A binder for this site on a mycobacterial ANTAR domain-containing protein had to deal with two kinds of chemistry at once. Two target helices presented a strip of leucines and valines, bordered by serines and acidic side chains. Covering the greasy strip meant crowding polar groups that would need either water or new hydrogen-bond partners.

The target sequence: MVRGASGVCCVLLDRDLRIRAASKDYERVTLRGHGELPGQYLFDAFPDNPKDPHADGTAKLASSLETAMRSGNPHTMRMQRYDIPDPAAPDEFLPKVWSPTNSPLLDHGELVGVVHIVKEVSQSRQLLDEVARDVDHGVPWDPADLLHTLEAVSAVESGRHRQRQQELATENRQLMRAIATRDMIGQAKGMLMERFNIDADRAFGLLTRLSQETNTRVEEIARNLVQTPRPPRSD

The starting minibinder, 81 residues long: MSKKEKAVKRQLKRLIKAGGFEEISKEFGVDVDRLIELAEESADVLLILQALYIKNQHKISYSEALELYDKINEDDDDDDD

The two are predicted to dock like this:
Amino acid sequence: MVRGASGVCCVLLDRDLRIRAASKDYERVTLRGHGELPGQYLFDAFPDNPKDPHADGTAKLASSLETAMRSGNPHTMRMQRYDIPDPAAPDEFLPKVWSPTNSPLLDHGELVGVVHIVKEVSQSRQLLDEVARDVDHGVPWDPADLLHTLEAVSAVESGRHRQRQQELATENRQLMRAIATRDMIGQAKGMLMERFNIDADRAFGLLTRLSQETNTRVEEIARNLVQTPRPPRSD
Amino acid sequence: MSKKEKAVKRQLKRLIKAGGFEEISKEFGVDVDRLIELAEESADVLLILQALYIKNQHKISYSEALELYDKINEDDDDDDD
């Protein structure tokens, strides 16, 4: 149950589509801060991507919400592309695909709001399964909907490639830093071995002792030693 | 070019030669050149379009077409380099 619920996120809307509450999972997948969303009009918080001339997320979601509220029954949407603002880059949107269900909230038969339940579709298999559901159910496809779906599939794939590239770049930077640190410590050990006529183990012991006594990392001690001109010897 | 990139290019050319993009374009009213462009950009889009083509050829579900597509292309992708 917990694993199944971790991919299901919800937000509570009143009849005017103002956000009254959002689950932590909804905040996480929409990249929003805790407590940021309540009080906002839904489509002010989540506007269409202005850089996508075919963006129709707000229109399709509004239509589904209206259908659910009018009918008094849950309304499940097709797989929907709805890009969200990138918190790290304010003029950019991240391509996202969602599987939404909108359920009216009734109190003694009177409509009081809607629960918007969404699952992020982020894996190639999930995308293919959602396409299969839409196609096999025989619902006629508007040409614009098919094209927009295919564009969303391409956008999600590109996002996975970009994430993979970023992961590899981070690993490379970490490896290169580790190599440089090892080289600096090795140079410092060599200098200490020569200066004090000691073996490598004892030279490293001196570096670690200096590190402990000065509360300074070993690599910083080593860097300072390597970069400091050798003082003249006193016989 | 990777083995996977070569396989995707081969599958793209195969679908073009079969007239698959034209059939999908006629069925859904989407421009042929746009379909080809998307299939060039995304292997997942190419897979979807191939499954739709197979579905139409065999009068089967899309899910069944995906399974058939995997069987047809096992011989091309069985090599683990």

All structures and outcomes here came from computer prediction, and none was measured at the bench. In each round, a script mutated the best design so far, called the reference, and the variant was compared with it.

## Round 1: V45->L

V45->L underperformed the reference in silico by a wide margin. In the binder's fourth helix, V45 had rested against target L150 and V153, but the leucine variant could not be placed reliably on the target. Leucine is just as greasy but longer, which suggested that space was tight.

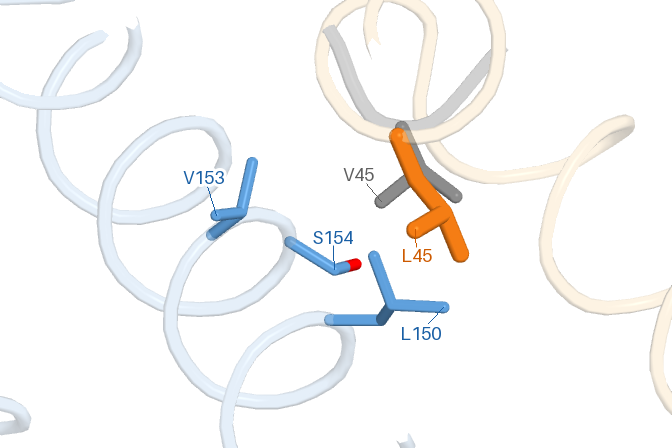
V45->L overlaid on the earlier pose, with the old side chain gray, the new one orange, and target L150, V153 and S154 blue. Only one of the repeated predictions is pictured each time, with dashes for its possible hydrogen bonds; some don't hold up in repeat predictions, and the text doesn't count them.

## Round 2: I48->L

I48->L also underperformed, though less severely. One helical turn beyond V45, the isoleucine had touched target L128, V131, L150 and V153, and leucine kept all but V153. Because the two side chains are isomers, the loss probably reflected where they branch.

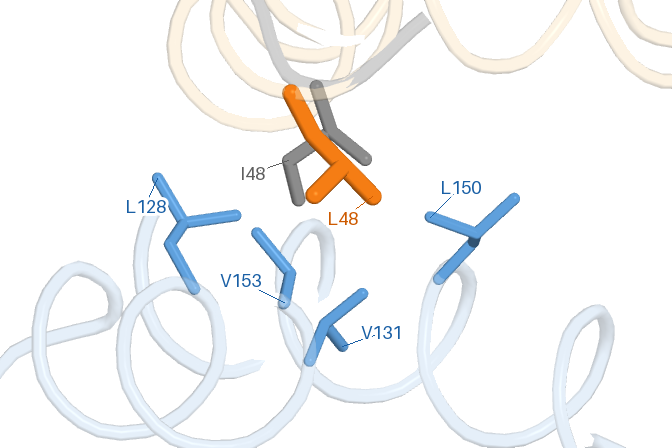
I48->L beside target L128, V131, L150 and V153.

## Round 3: E41->V + I48->V + L49->F

Together, E41->V + I48->V + L49->F underperformed badly. Binder E41 had grazed target S154, I48 had sat in the hydrophobic strip, and L49 had brushed L150. No dependable pose emerged afterward. Shrinking one side chain while enlarging its neighbor may have spoiled the fit, but no mutation could be singled out.

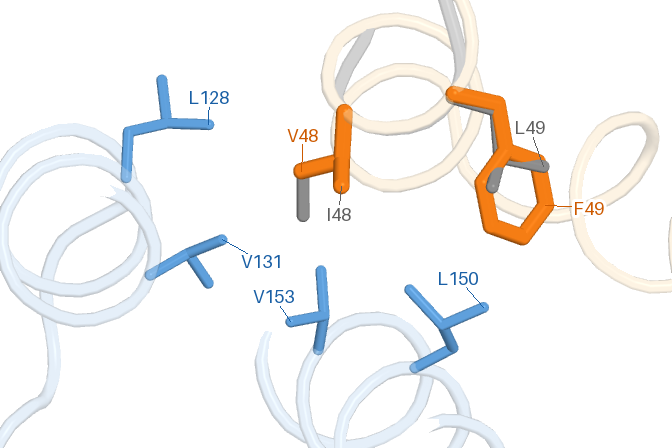
I48->V + L49->F overlaid on the earlier pose, with target L128, V131, L150 and V153.

## Round 4: S61->N

S61->N came out about level with the reference. The serine, in a binder loop, had scarcely reached target D136, whereas the longer asparagine lay against it. Closer contact brought no clear benefit, and the starting design remained the reference.

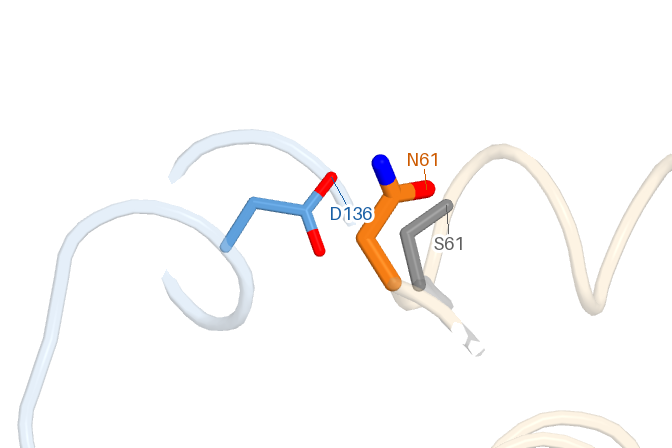
S61->N next to target D136.

## Round 5: D44->T

D44->T outperformed the reference in silico and was carried forward. Near the start of the binder's fourth helix, aspartate had hydrogen-bonded to target S124 and formed a salt bridge with R160, but it also sat close to the negative charge of E157.

Threonine gave up the salt bridge while keeping the S124 bond and a backbone bond to E157. It added a side-chain hydrogen bond to E157 and packing against L127, L128 and V153, and binder V45 gained contact with S154. A neutral residue bearing both a hydroxyl and a methyl group apparently suited this boundary between acidic and greasy surface.

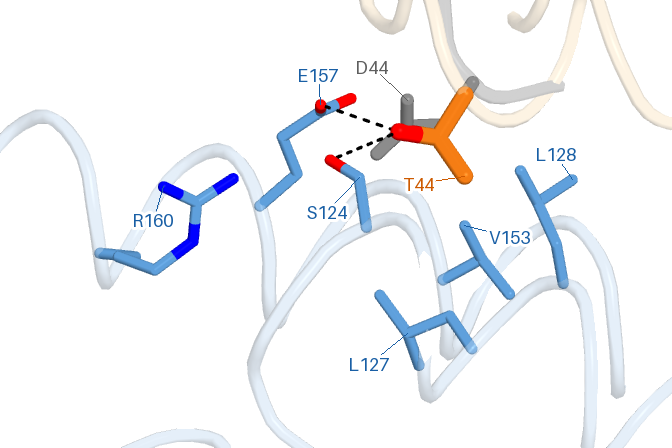
D44->T among target S124, L127, L128, V153, E157 and R160.

## Round 6: F28->V

With F28->V, the design heavily underperformed the new reference. The phenylalanine in the binder's second helix had leaned on target W141 and L146, while valine reached only L146. Losing the contact between aromatic side chains was the likely cost.

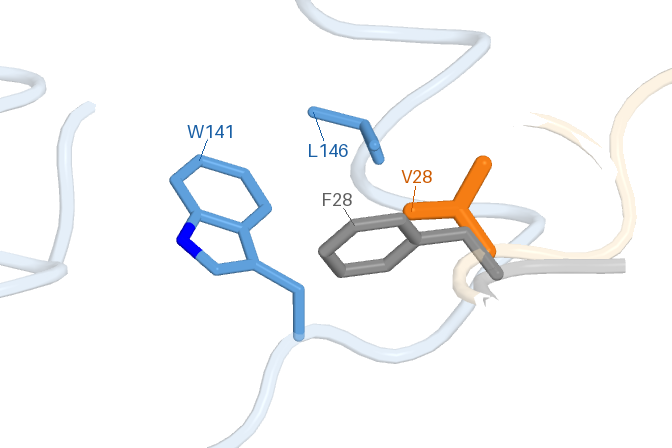
F28->V beside target W141 and L146.

## Round 7: I24->D + V30->Y + D70->E

I24->D + V30->Y + D70->E fell far short in silico. Binder I24 had skimmed target L146, loop residue V30 had touched P143, and D70 had formed a salt bridge with R125. The variant's placement was uncertain. New charge at a hydrophobic position and extra bulk in the loop were both plausible causes.

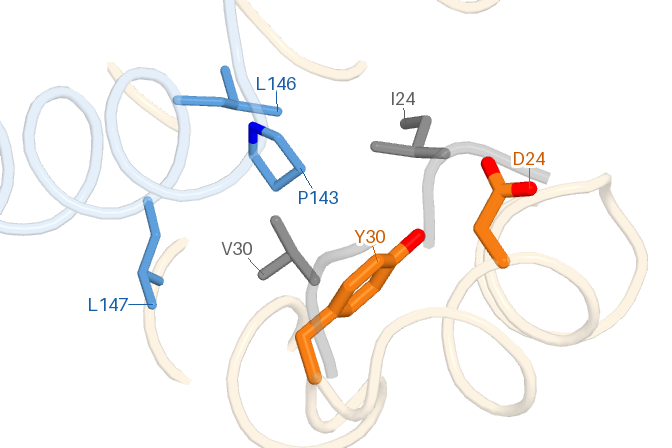
I24->D + V30->Y overlaid on the earlier pose, with target P143, L146 and L147.

## Round 8: L35->A + S42->V + S63->N

The combination L35->A + S42->V + S63->N underperformed sharply. Binder L35 had made glancing contact with target L150, while S42 and S63 had hydrogen-bonded to E157 and D136, respectively. Valine lacks the hydroxyl that S42 had offered, which may have mattered, but simultaneous changes and an unreliable pose left the cause open.

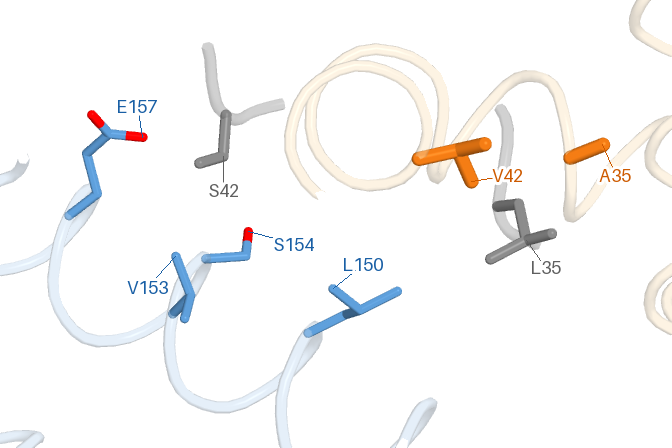
L35->A + S42->V overlaid on the earlier pose, with target L150, V153, S154 and E157.

## Round 9: F28->L + R34->K + V45->T

F28->L + R34->K + V45->T greatly underperformed the reference. Binder F28 had met target W141 and L146, R34 had paired with E151, and V45 had nestled against L150, V153 and S154. The mutations removed a ring, reshaped a positive charge and brought a hydroxyl to a greasy patch. No trustworthy pose remained, and any of them could have contributed.

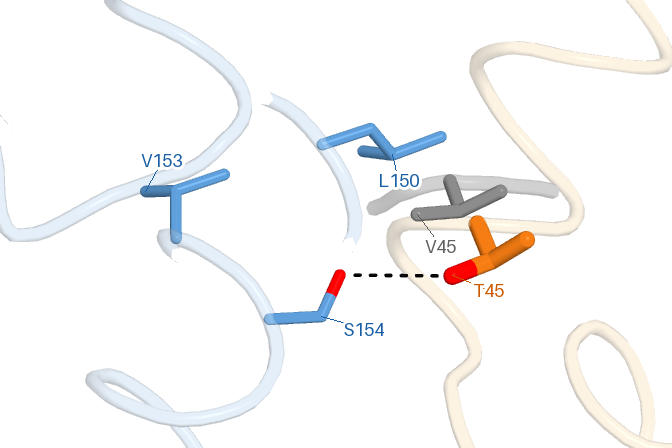
V45->T with target L150, V153 and S154.

## Round 10: F28->Y + E41->Q + Y62->F

F28->Y + E41->Q + Y62->F outperformed the reference in silico, and all three mutations were kept. Each new residue preserved its predecessor's contacts. Y28 lay against target W141 and L146, and Q41 hydrogen-bonded to S154. F62, in the fifth helix, covered V131, A132 and V135 while its backbone bonded to D136.

Elsewhere, binder D70 lost its salt bridge to R125, so the contacts did not explain the gain. Removing a negative charge near an acidic surface may have helped, as might either change to the rings, but none was tested alone.

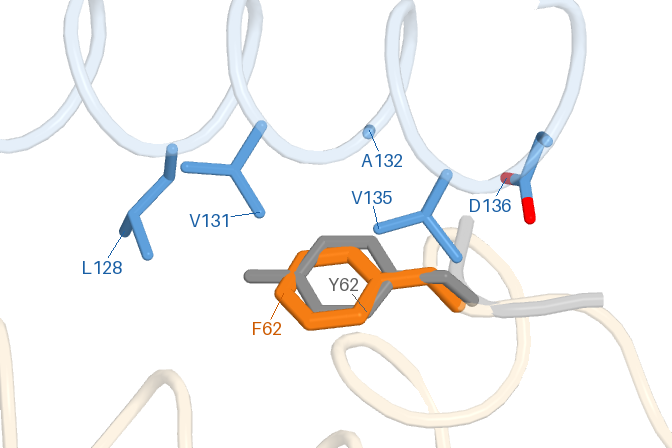
Y62->F among target L128, V131, A132, V135 and D136.

## Round 11: A43->P

A43->P roughly matched the reference and was not adopted. At the start of the binder's fourth helix, alanine had made a backbone hydrogen bond to target E157. Proline, which has no amide hydrogen, only grazed that residue. Either the bond mattered little or proline's rigidity compensated for it.

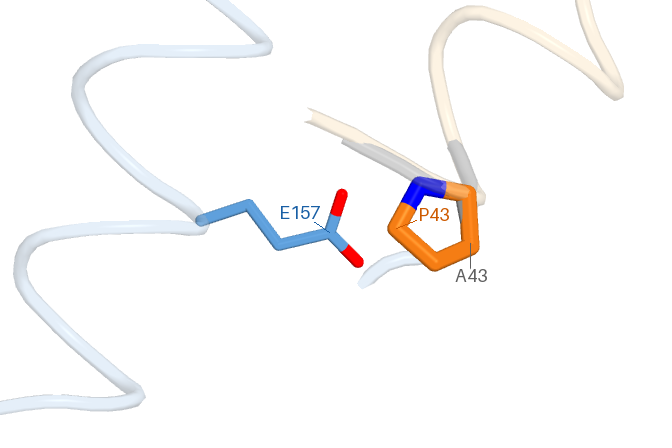
A43->P next to target E157.

## Round 12: L12->F

L12->F made no appreciable difference in silico, so the reference stood. Neither side chain at this position in the binder's first helix had a consistent contact with the target, which probably explained the tolerance.

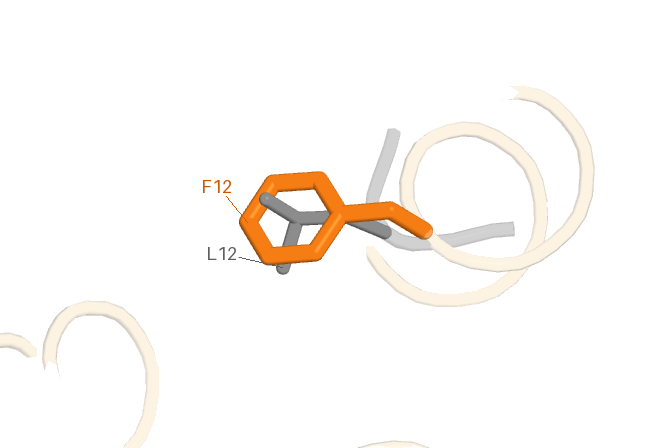
L12->F, with no target residue near enough to draw.

## Round 13: I24->N

I24->N underperformed by a large margin. The isoleucine in the binder's second helix had only brushed target L146. Asparagine instead touched P143, and binder L35 picked up L147, but Y28 lost both W141 and L146, and A43 lost its bond to E157. Such scattered changes suggested that I24 had helped hold the binder's contact surface in shape.

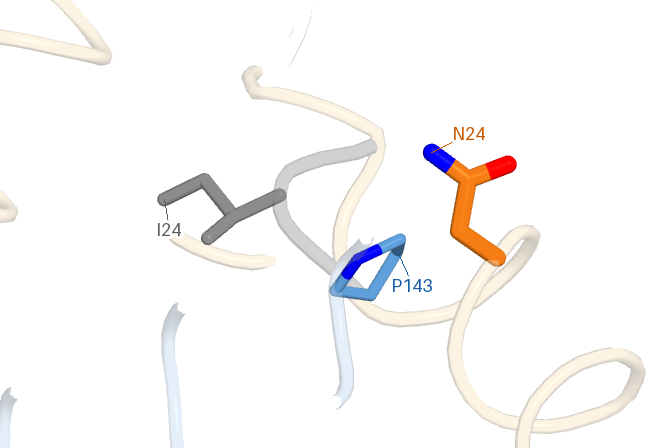
I24->N near target P143, with the old binder overlaid on the new pose.

## Round 14: Y28->I + L47->Y + S63->K

Y28->I + L47->Y + S63->K landed far below the reference. Binder position 28 kept target L146 but lost W141, and tyrosine at 47 touched L128 as leucine had. Lysine at 63 retained the backbone bond to D136 without serine's side-chain bond. The missing W141 contact echoed round 6, although the other changes could also have been costly.

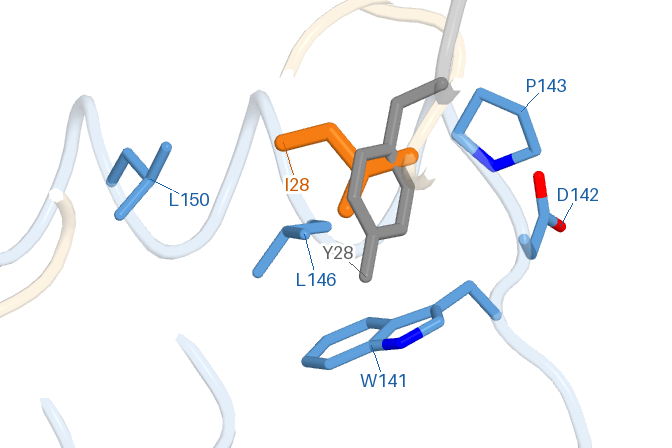
Y28->I with target W141, D142, P143, L146 and L150.

## Round 15: I24->Y + L38->W + V45->M

In silico, I24->Y + L38->W + V45->M strongly underperformed. Binder I24 had lightly touched target L146, L38 had rested on E151, and V45 had fitted against L150, V153 and S154. The variant had no convincing pose. Every replacement was larger, making crowding a reasonable guess.

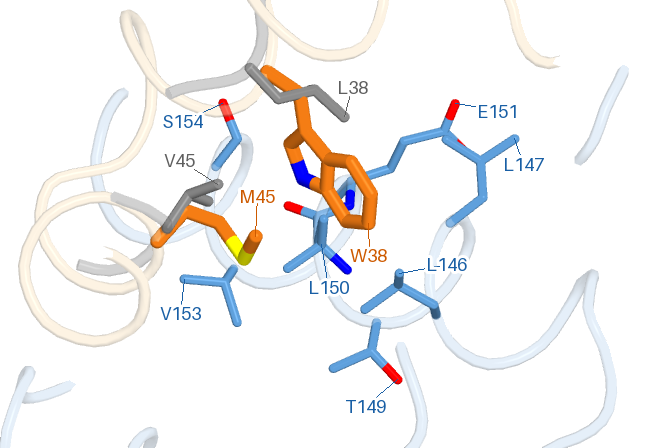
L38->W + V45->M overlaid on the earlier pose, with target L146, L147, T149, L150, E151, V153 and S154.

## The resulting design

The best design came from round 10 and carried F28->Y + E41->Q + D44->T + Y62->F. It far outperformed the starting design in silico, and its interface was predicted with confidence.

Its sequence: MSKKEKAVKRQLKRLIKAGGFEEISKEYGVDVDRLIELAEQSATVLLILQALYIKNQHKISFSEALELYDKINEDDDDDDD

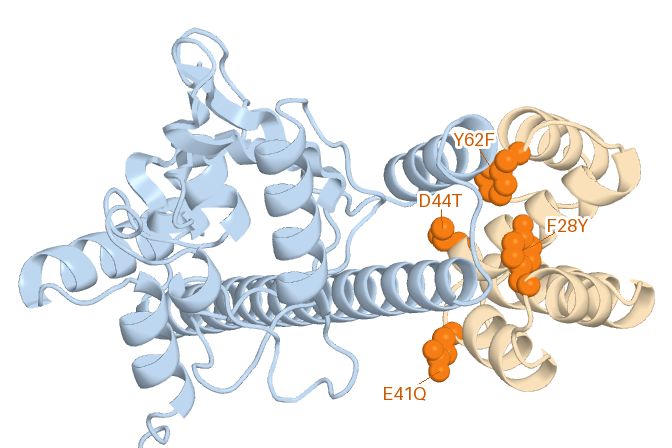
The final complex, with the target pale blue, the binder pale orange and the side chains that differ from the start as orange spheres.

## What the predictions favored

At the center, the predictions favored compact, beta-branched hydrophobic residues: binder V45 and I48 against target L150 and V153, where even leucine was a poorer substitute. Aromatic rings flanked them, with F62 covering target V131, A132 and V135, and phenylalanine or tyrosine at 28 reaching W141 and L146.

Along the acidic border, the favored design relied mostly on neutral hydrogen-bonding side chains. Threonine in place of aspartate at 44, beside target E157, was the one gain traced to a single mutation. Binder S42, S63 and Q41 bonded to E157, D136 and S154, respectively, and R34 supplied a countercharge to E151, though their individual contributions were never isolated.

The predictions argued against a negative charge next to target E157, extra bulk at binder position 45, a small aliphatic residue at 28, and a polar replacement for I24, however little of the target that isoleucine touched.